# Nanobody variants against Streptomyces pyridoxamine 5'-phosphate oxidase

The target is pyridoxamine 5'-phosphate oxidase from Streptomyces.

Target sequence: MTETEADPHTEPAPPRGGPERKRHVLDRLAKEHDAWVATASSDGEPCLVPLSFVWDRGTLLMCTRRTNPTALNLTPGGPAVVTLDATRDVVHIEGTAVLEEGSGLDPASADAFAAALGWDPRDRKSWVYLRVTPHTVKSWREVNELAGRELMREGNWLV

Starting nanobody, numbered sequentially along the chain: DVQLVESGGGLVQPGGSLRLSCAASGFTFSSYTMGWFRQAPGKEREFIGAISKSGGSTYYAISERGRFTISRDNSKNTLYLQMNSLRPEDTAVYYCAATRLALFGGKDIESYMYWGQGTLVTVSS

Modelled complex:
Amino acid sequence: MTETEADPHTEPAPPRGGPERKRHVLDRLAKEHDAWVATASSDGEPCLVPLSFVWDRGTLLMCTRRTNPTALNLTPGGPAVVTLDATRDVVHIEGTAVLEEGSGLDPASADAFAAALGWDPRDRKSWVYLRVTPHTVKSWREVNELAGRELMREGNWLV
Amino acid sequence: DVQLVESGGGLVQPGGSLRLSCAASGFTFSSYTMGWFRQAPGKEREFIGAISKSGGSTYYAISERGRFTISRDNSKNTLYLQMNSLRPEDTAVYYCAATRLALFGGKDIESYMYWGQGTLVTVSS
Repeated sequence: MTETEADPHTEPAPPRGGPERKRHVLDRLAKEHDAWVATASSDGEPCLVPLSFVWDRGTLLMCTRRTNPTALNLTPGGPAVVTLDATRDVVHIEGTAVLEEGSGLDPASADAFAAALGWDPRDRKSWVYLRVTPHTVKSWREVNELAGRELMREGNWLV
Repeated sequence: DVQLVESGGGLVQPGGSLRLSCAASGFTFSSYTMGWFRQAPGKEREFIGAISKSGGSTYYAISERGRFTISRDNSKNTLYLQMNSLRPEDTAVYYCAATRLALFGGKDIESYMYWGQGTLVTVSS
């Protein structure tokens, strides 16, 4: 066997700059519709479930049954953590979540949800929307992207 | 032109096994959570179980614990239901269905937007 060279396919790609990462994050939010959502009860019992969402005017609009733990944990509203799929292409969002009734939701938001998901819960009594407003957004792929991973702080894009 | 077509139903003796298939077309199969339901004569349509878009997670109604297995093959656009230890009370028309919602929405019949026509399973001596 010859002396081994570093295998090019094991090196991570060069790190993306902040503006590129933001563009990729926004593209994924616009095109994808499933995310993991973490909430907690008032005594700190965690709940982590996959929910469907639409990216709507800078927030994540989701729905769930009123009786599910996610909805109970957000009565009243509170913190939520949202991650997209793929632990090697991380989009990690911390935000404040509130429940919204279909009757009080902007019709444009309800239309966007229905168009994206092909299903419209706005008039279903057993379902409620939840809206996560991001305050912290982080994105990275490999360890060489840990520097610069914070793209939003205190509700403001840094890039 | 969304179509879901169940097959594999028929007459089987108590204690027997049966494998149902659901062929999907007209949509991107891997983008949908898939569920199985059944309807016995004179009863409401009943949730059996659902499987995530990737096939990595399943959720079953408590009444079917241990006897039924849901799987999917996204390369063949096909959903499966393996039924073992069949009983006369399993006699029903079996339906496959599809939802865009993640698995937790897929436990709720209200979330399903596409339905097959059904396949009859009869468990009788």

All structures and binding outcomes described here come from a structure prediction model, and none is measured.

Design 1. E110R reverses a charge in the binder's CDR3. The glutamate's contacts are unknown, because the starting design cannot be placed reliably on the target. The variant is predicted to bind worse, so the start remains the working design. Its placement is also uncertain, leaving no contacts to explain the result.

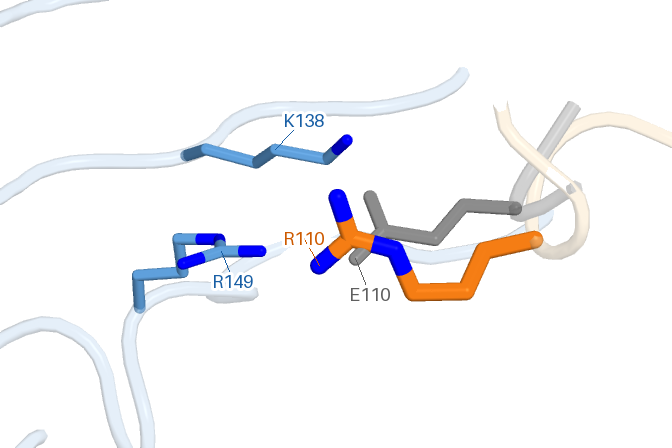
E110R with target K138 and R149, the old binder laid onto the new pose, showing the old side chain in gray, the new one in orange and target residues in blue. Here and below, any dashes link polar atoms that lie close in one sampled model; a bond that most other predictions lack is treated as absent in the text.

Design 2. F104H puts a smaller, more polar ring in place of a CDR3 phenylalanine with no established partners. The change is predicted to be damaging and is dropped. No dependable pose emerges, so a preference for a nonpolar ring here is only a guess.

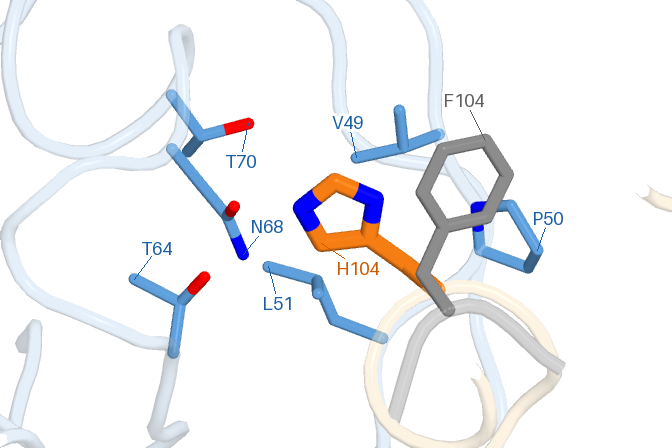
F104H with target V49, P50, L51 and N68.

Design 3. M113Y exchanges a flexible CDR3 methionine, whose contacts are likewise unknown, for a bulkier aromatic residue. This design is predicted to bind worse and is set aside. Its position on the target is unresolved, as is the cause.

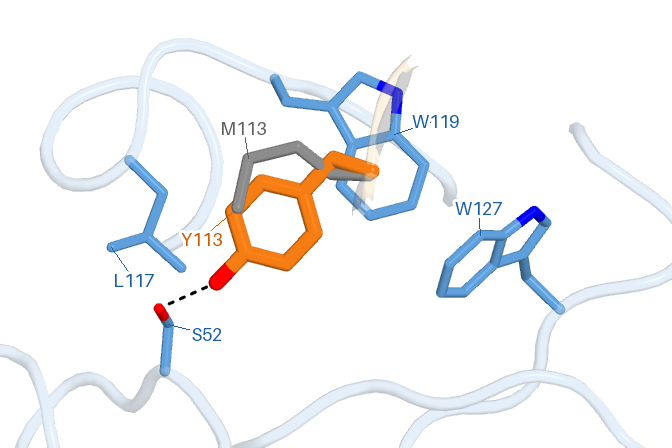
M113Y with target S52, L117, W119 and W127, the old binder laid onto the new pose.

Design 4. S111V replaces a small polar CDR3 residue, also without known partners, with a branched hydrophobic one. The variant is predicted to bind better and becomes the working design. It has a well-defined pose, with V111 resting against target W119 and W127. Valine probably suits these tryptophan rings better than a hydroxyl does.

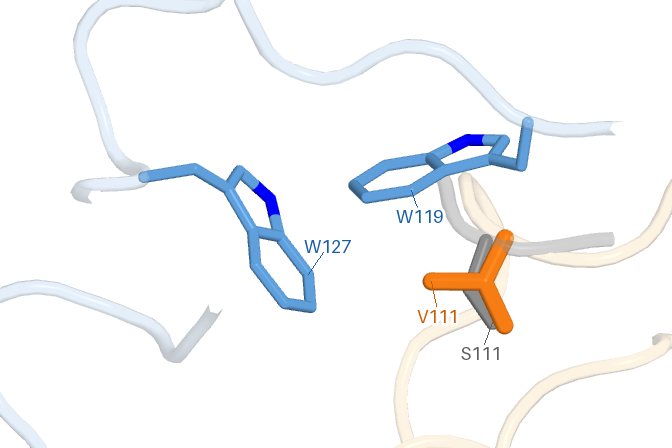
S111V with target W119 and W127.

Design 5. L101R introduces a positive charge in CDR3, where leucine lies against target W119. The change is predicted to be severely damaging, and leucine stays. The binder can no longer be placed with confidence, plausibly because a long, charged side chain is costly to bury at a hydrophobic contact.

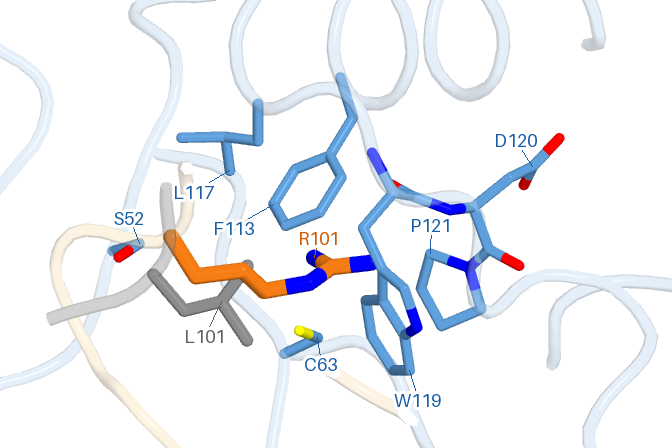
L101R laid onto the earlier design's pose, with target S52, C63, F113, L117 and W119.

Design 6. K53S shortens a CDR2 lysine that touches target D34 and forms a salt bridge with it. The result is predicted to bind worse than the working design, which keeps its lysine. The variant's pose is uncertain, but serine has neither the charge nor the reach of lysine, so losing the salt bridge is the likely cost.

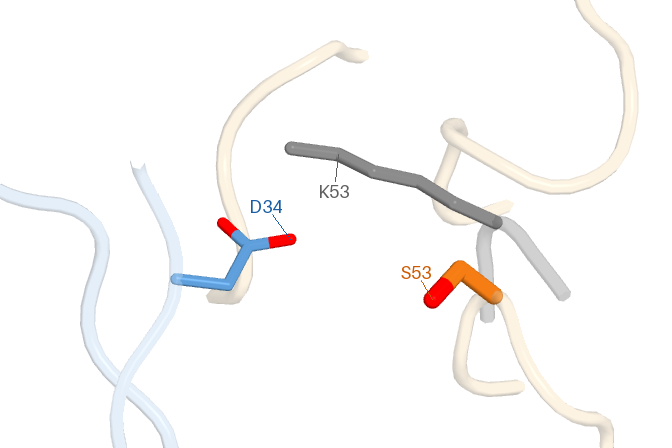
K53S with target D34.

Design 7. V111E places a carboxylate where the binder's valine meets target W119 and W127. This design is predicted to bind far worse and is discarded. It has no reliable pose. With valine ahead of both serine and glutamate, the tryptophans appear to favor a nonpolar neighbor at this position.

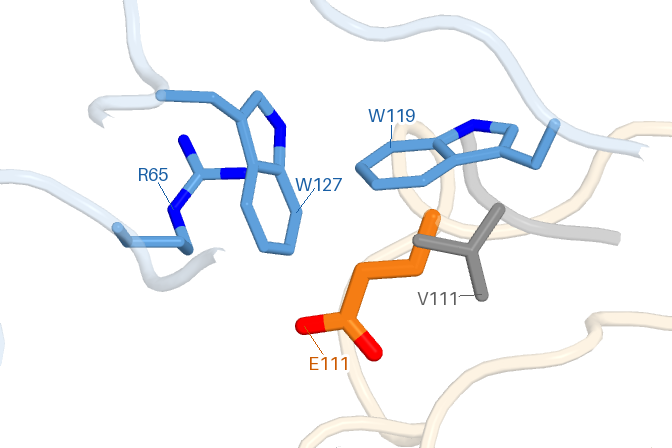
V111E with target R65, W119 and W127.

Design 8. E110F swaps the CDR3 glutamate for an aromatic residue. In the working design, E110 forms salt bridges with target R65 and R124, makes a backbone hydrogen bond with W119, and both touches and hydrogen-bonds to W127. The swap is predicted to be highly damaging and is not kept. The pose becomes uncertain, probably because a phenyl ring cannot replace the carboxylate's charge pairing and hydrogen bonding.

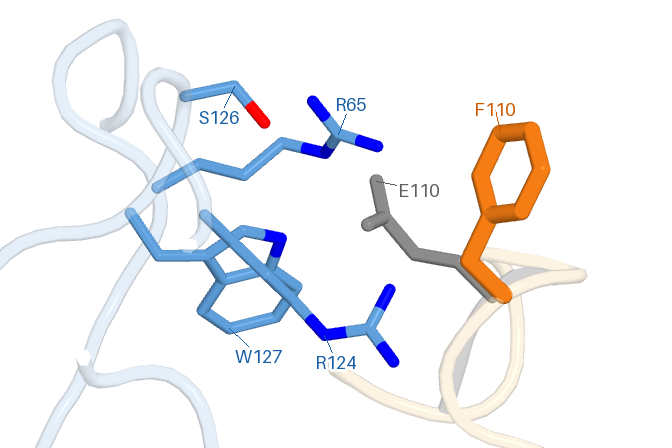
E110F laid onto the earlier design's pose, with target R65, R124 and W127.

Design 9. L101Y replaces the binder leucine beside target W119 with tyrosine. The variant is predicted to bind worse, so L101 remains. No trustworthy contacts can be assigned to the tyrosine. Taken with L101R, this suggests that the site suits a moderately sized aliphatic side chain better than a larger, more polar one.

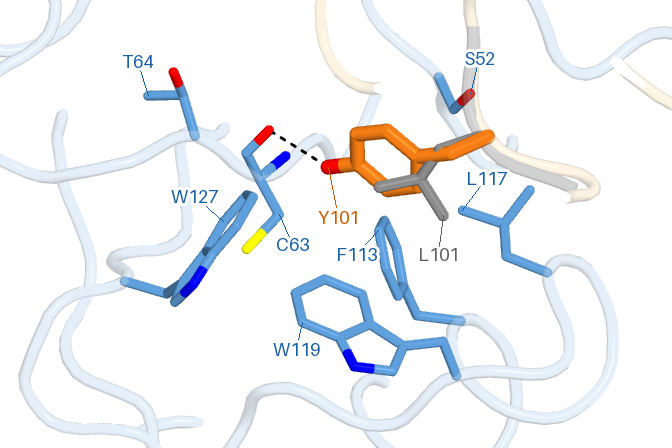
L101Y with target S52, C63, L117, W119 and W127.

Design 10. A102V enlarges a CDR3 alanine that sits against target strand residues D34, P50 and L51 and makes a backbone hydrogen bond with S52. The change is predicted to be advantageous and joins S111V in the working design. Valine keeps the same partners and the hydrogen bond, so the contacts alone do not explain the gain. Its extra methyl groups may fill the space more snugly.

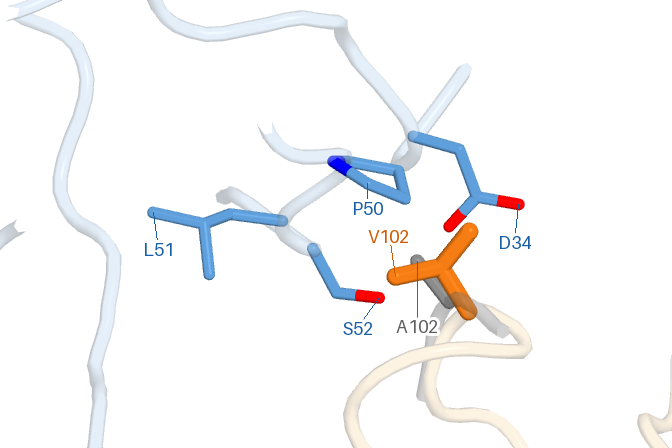
A102V with target D34, P50, L51 and S52.

Design 11. E110S trims the binder glutamate, which now has a salt bridge with target R65, a backbone hydrogen bond with W119 and a hydrogen bond with W127. Predicted to bind much worse, the variant is dropped. It lacks a settled pose. Arginine, phenylalanine and serine all fall short of glutamate, which points to a need for its negative charge, perhaps together with its reach.

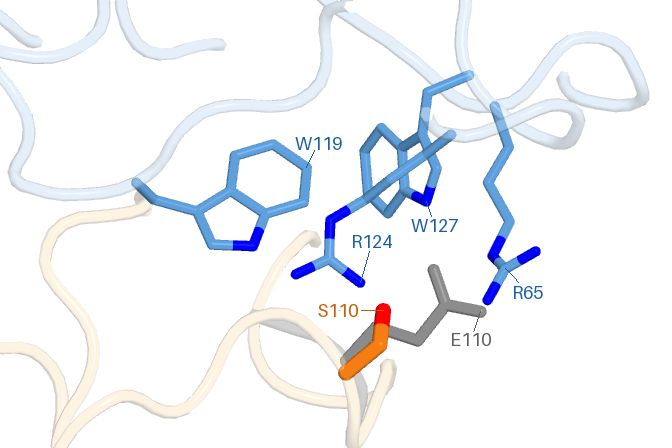
E110S laid onto the earlier design's pose, with target R65, W119, R124 and W127.

Design 12. G105L adds a hydrophobic side chain at a CDR3 glycine that has no consistent contact with the target. This design is predicted to bind far better and takes over as the working design. L105 nestles against target L51 and W127, while binder D108 loses its packing contact with target R65. The leucine probably covers nonpolar surface that glycine leaves open, outweighing that loss.

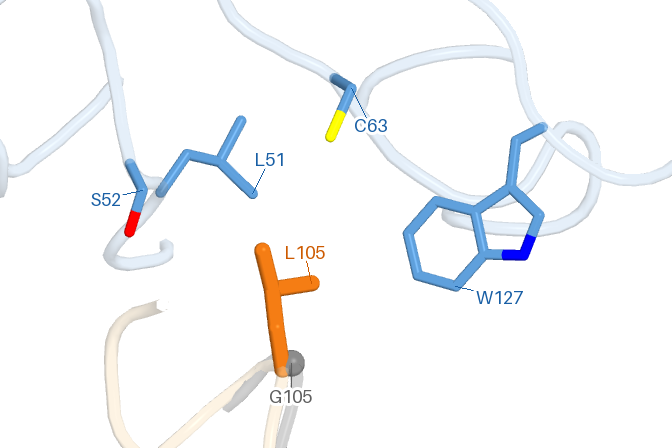
G105L with target L51, S52, C63 and W127.

Design 13. V102A restores alanine, this time with L105 present. The valine contacts target D34, P50 and L51 and has the backbone hydrogen bond with S52. The reversal is predicted to be strongly damaging, so valine is retained. Alanine keeps P50, L51 and the hydrogen bond but loses D34, and binder F104 picks up a contact with target N68. Alanine also trails valine in the comparison in design 10, where both touch D34, so looser filling of the site is a likelier explanation than that lost contact alone.

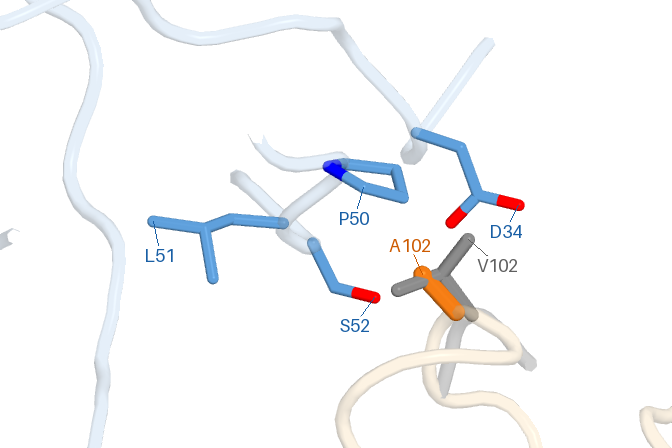
V102A with target D34, P50, L51 and S52.

Design 14. R100I substitutes isoleucine for a CDR3 arginine that leans on L117, in a target helix. The variant is predicted to bind worse and is not carried forward. Isoleucine still touches L117, so the contacts give no clear reason for the difference.

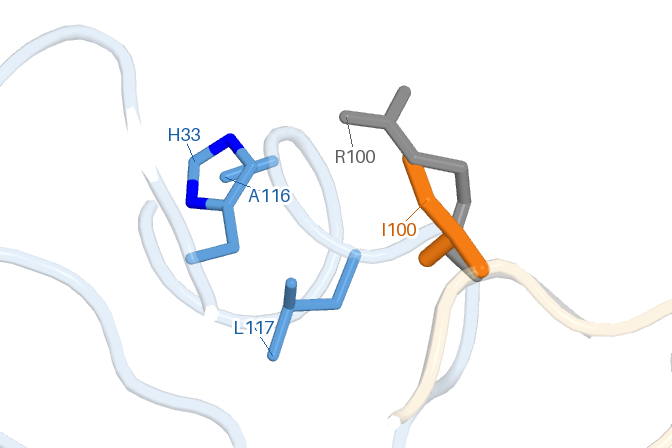
R100I with target H33, A116 and L117.

Design 15. V102M puts a longer, unbranched side chain where the binder's valine meets target D34, P50 and L51 and makes its backbone hydrogen bond with S52. The change is predicted to be very damaging, and the working design stands. The variant cannot be positioned reliably. Since valine outranks both alanine and methionine, the site probably has limited room, which alanine underfills and methionine exceeds.

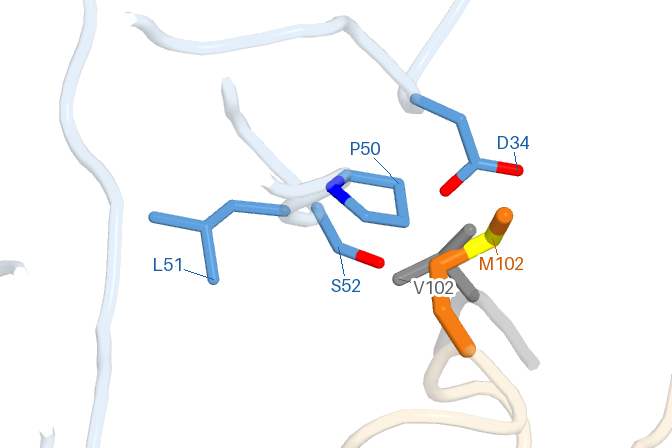
V102M with target D34, P50, L51 and S52.

The best of the series is design 12, which carries S111V, A102V and G105L. It is predicted to bind far better than the start, and its interface is modelled with confidence.

Final sequence: DVQLVESGGGLVQPGGSLRLSCAASGFTFSSYTMGWFRQAPGKEREFIGAISKSGGSTYYAISERGRFTISRDNSKNTLYLQMNSLRPEDTAVYYCAATRLVLFLGKDIEVYMYWGQGTLVTVSS

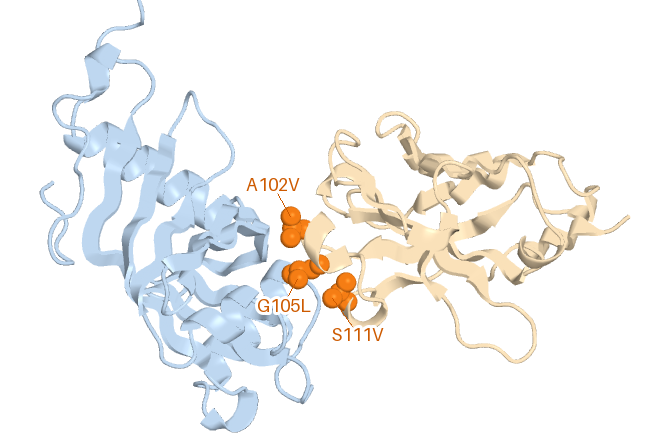
The whole final complex, with the target in pale blue, the binder in pale orange and the side chains that differ from the start as orange spheres.

The predictions favor a binder whose CDR3 brings well-fitted hydrophobic side chains to target P50, L51, W119 and W127. On the binder, that means a compact, branched valine at 102, a leucine at 105 reaching target L51 and W127, a valine at 111 against target W119 and W127, and a leucine at 101 beside target S52 and W119.

Binder F104 extends this surface over target V49, P50 and L51, M113 meets target G118 and W119, and R100 rests on target L117. Each ranks above its only tested alternative, although 104 and 113 are varied only in the poorly placed starting design.

Around this core, the predictions favor complementary charges. Binder E110 pairs with target R65 and R124 and hydrogen-bonds to W119 and W127, while binder K53 pairs with target D34. In the final model, binder D108 also forms a salt bridge with target R65 and touches W127, but no design tests its contribution. The changes to avoid, by these predictions, are removing the acid at 110 or the base at 53, putting charge at 101 or 111, enlarging 101, and either shrinking or lengthening the valine at 102.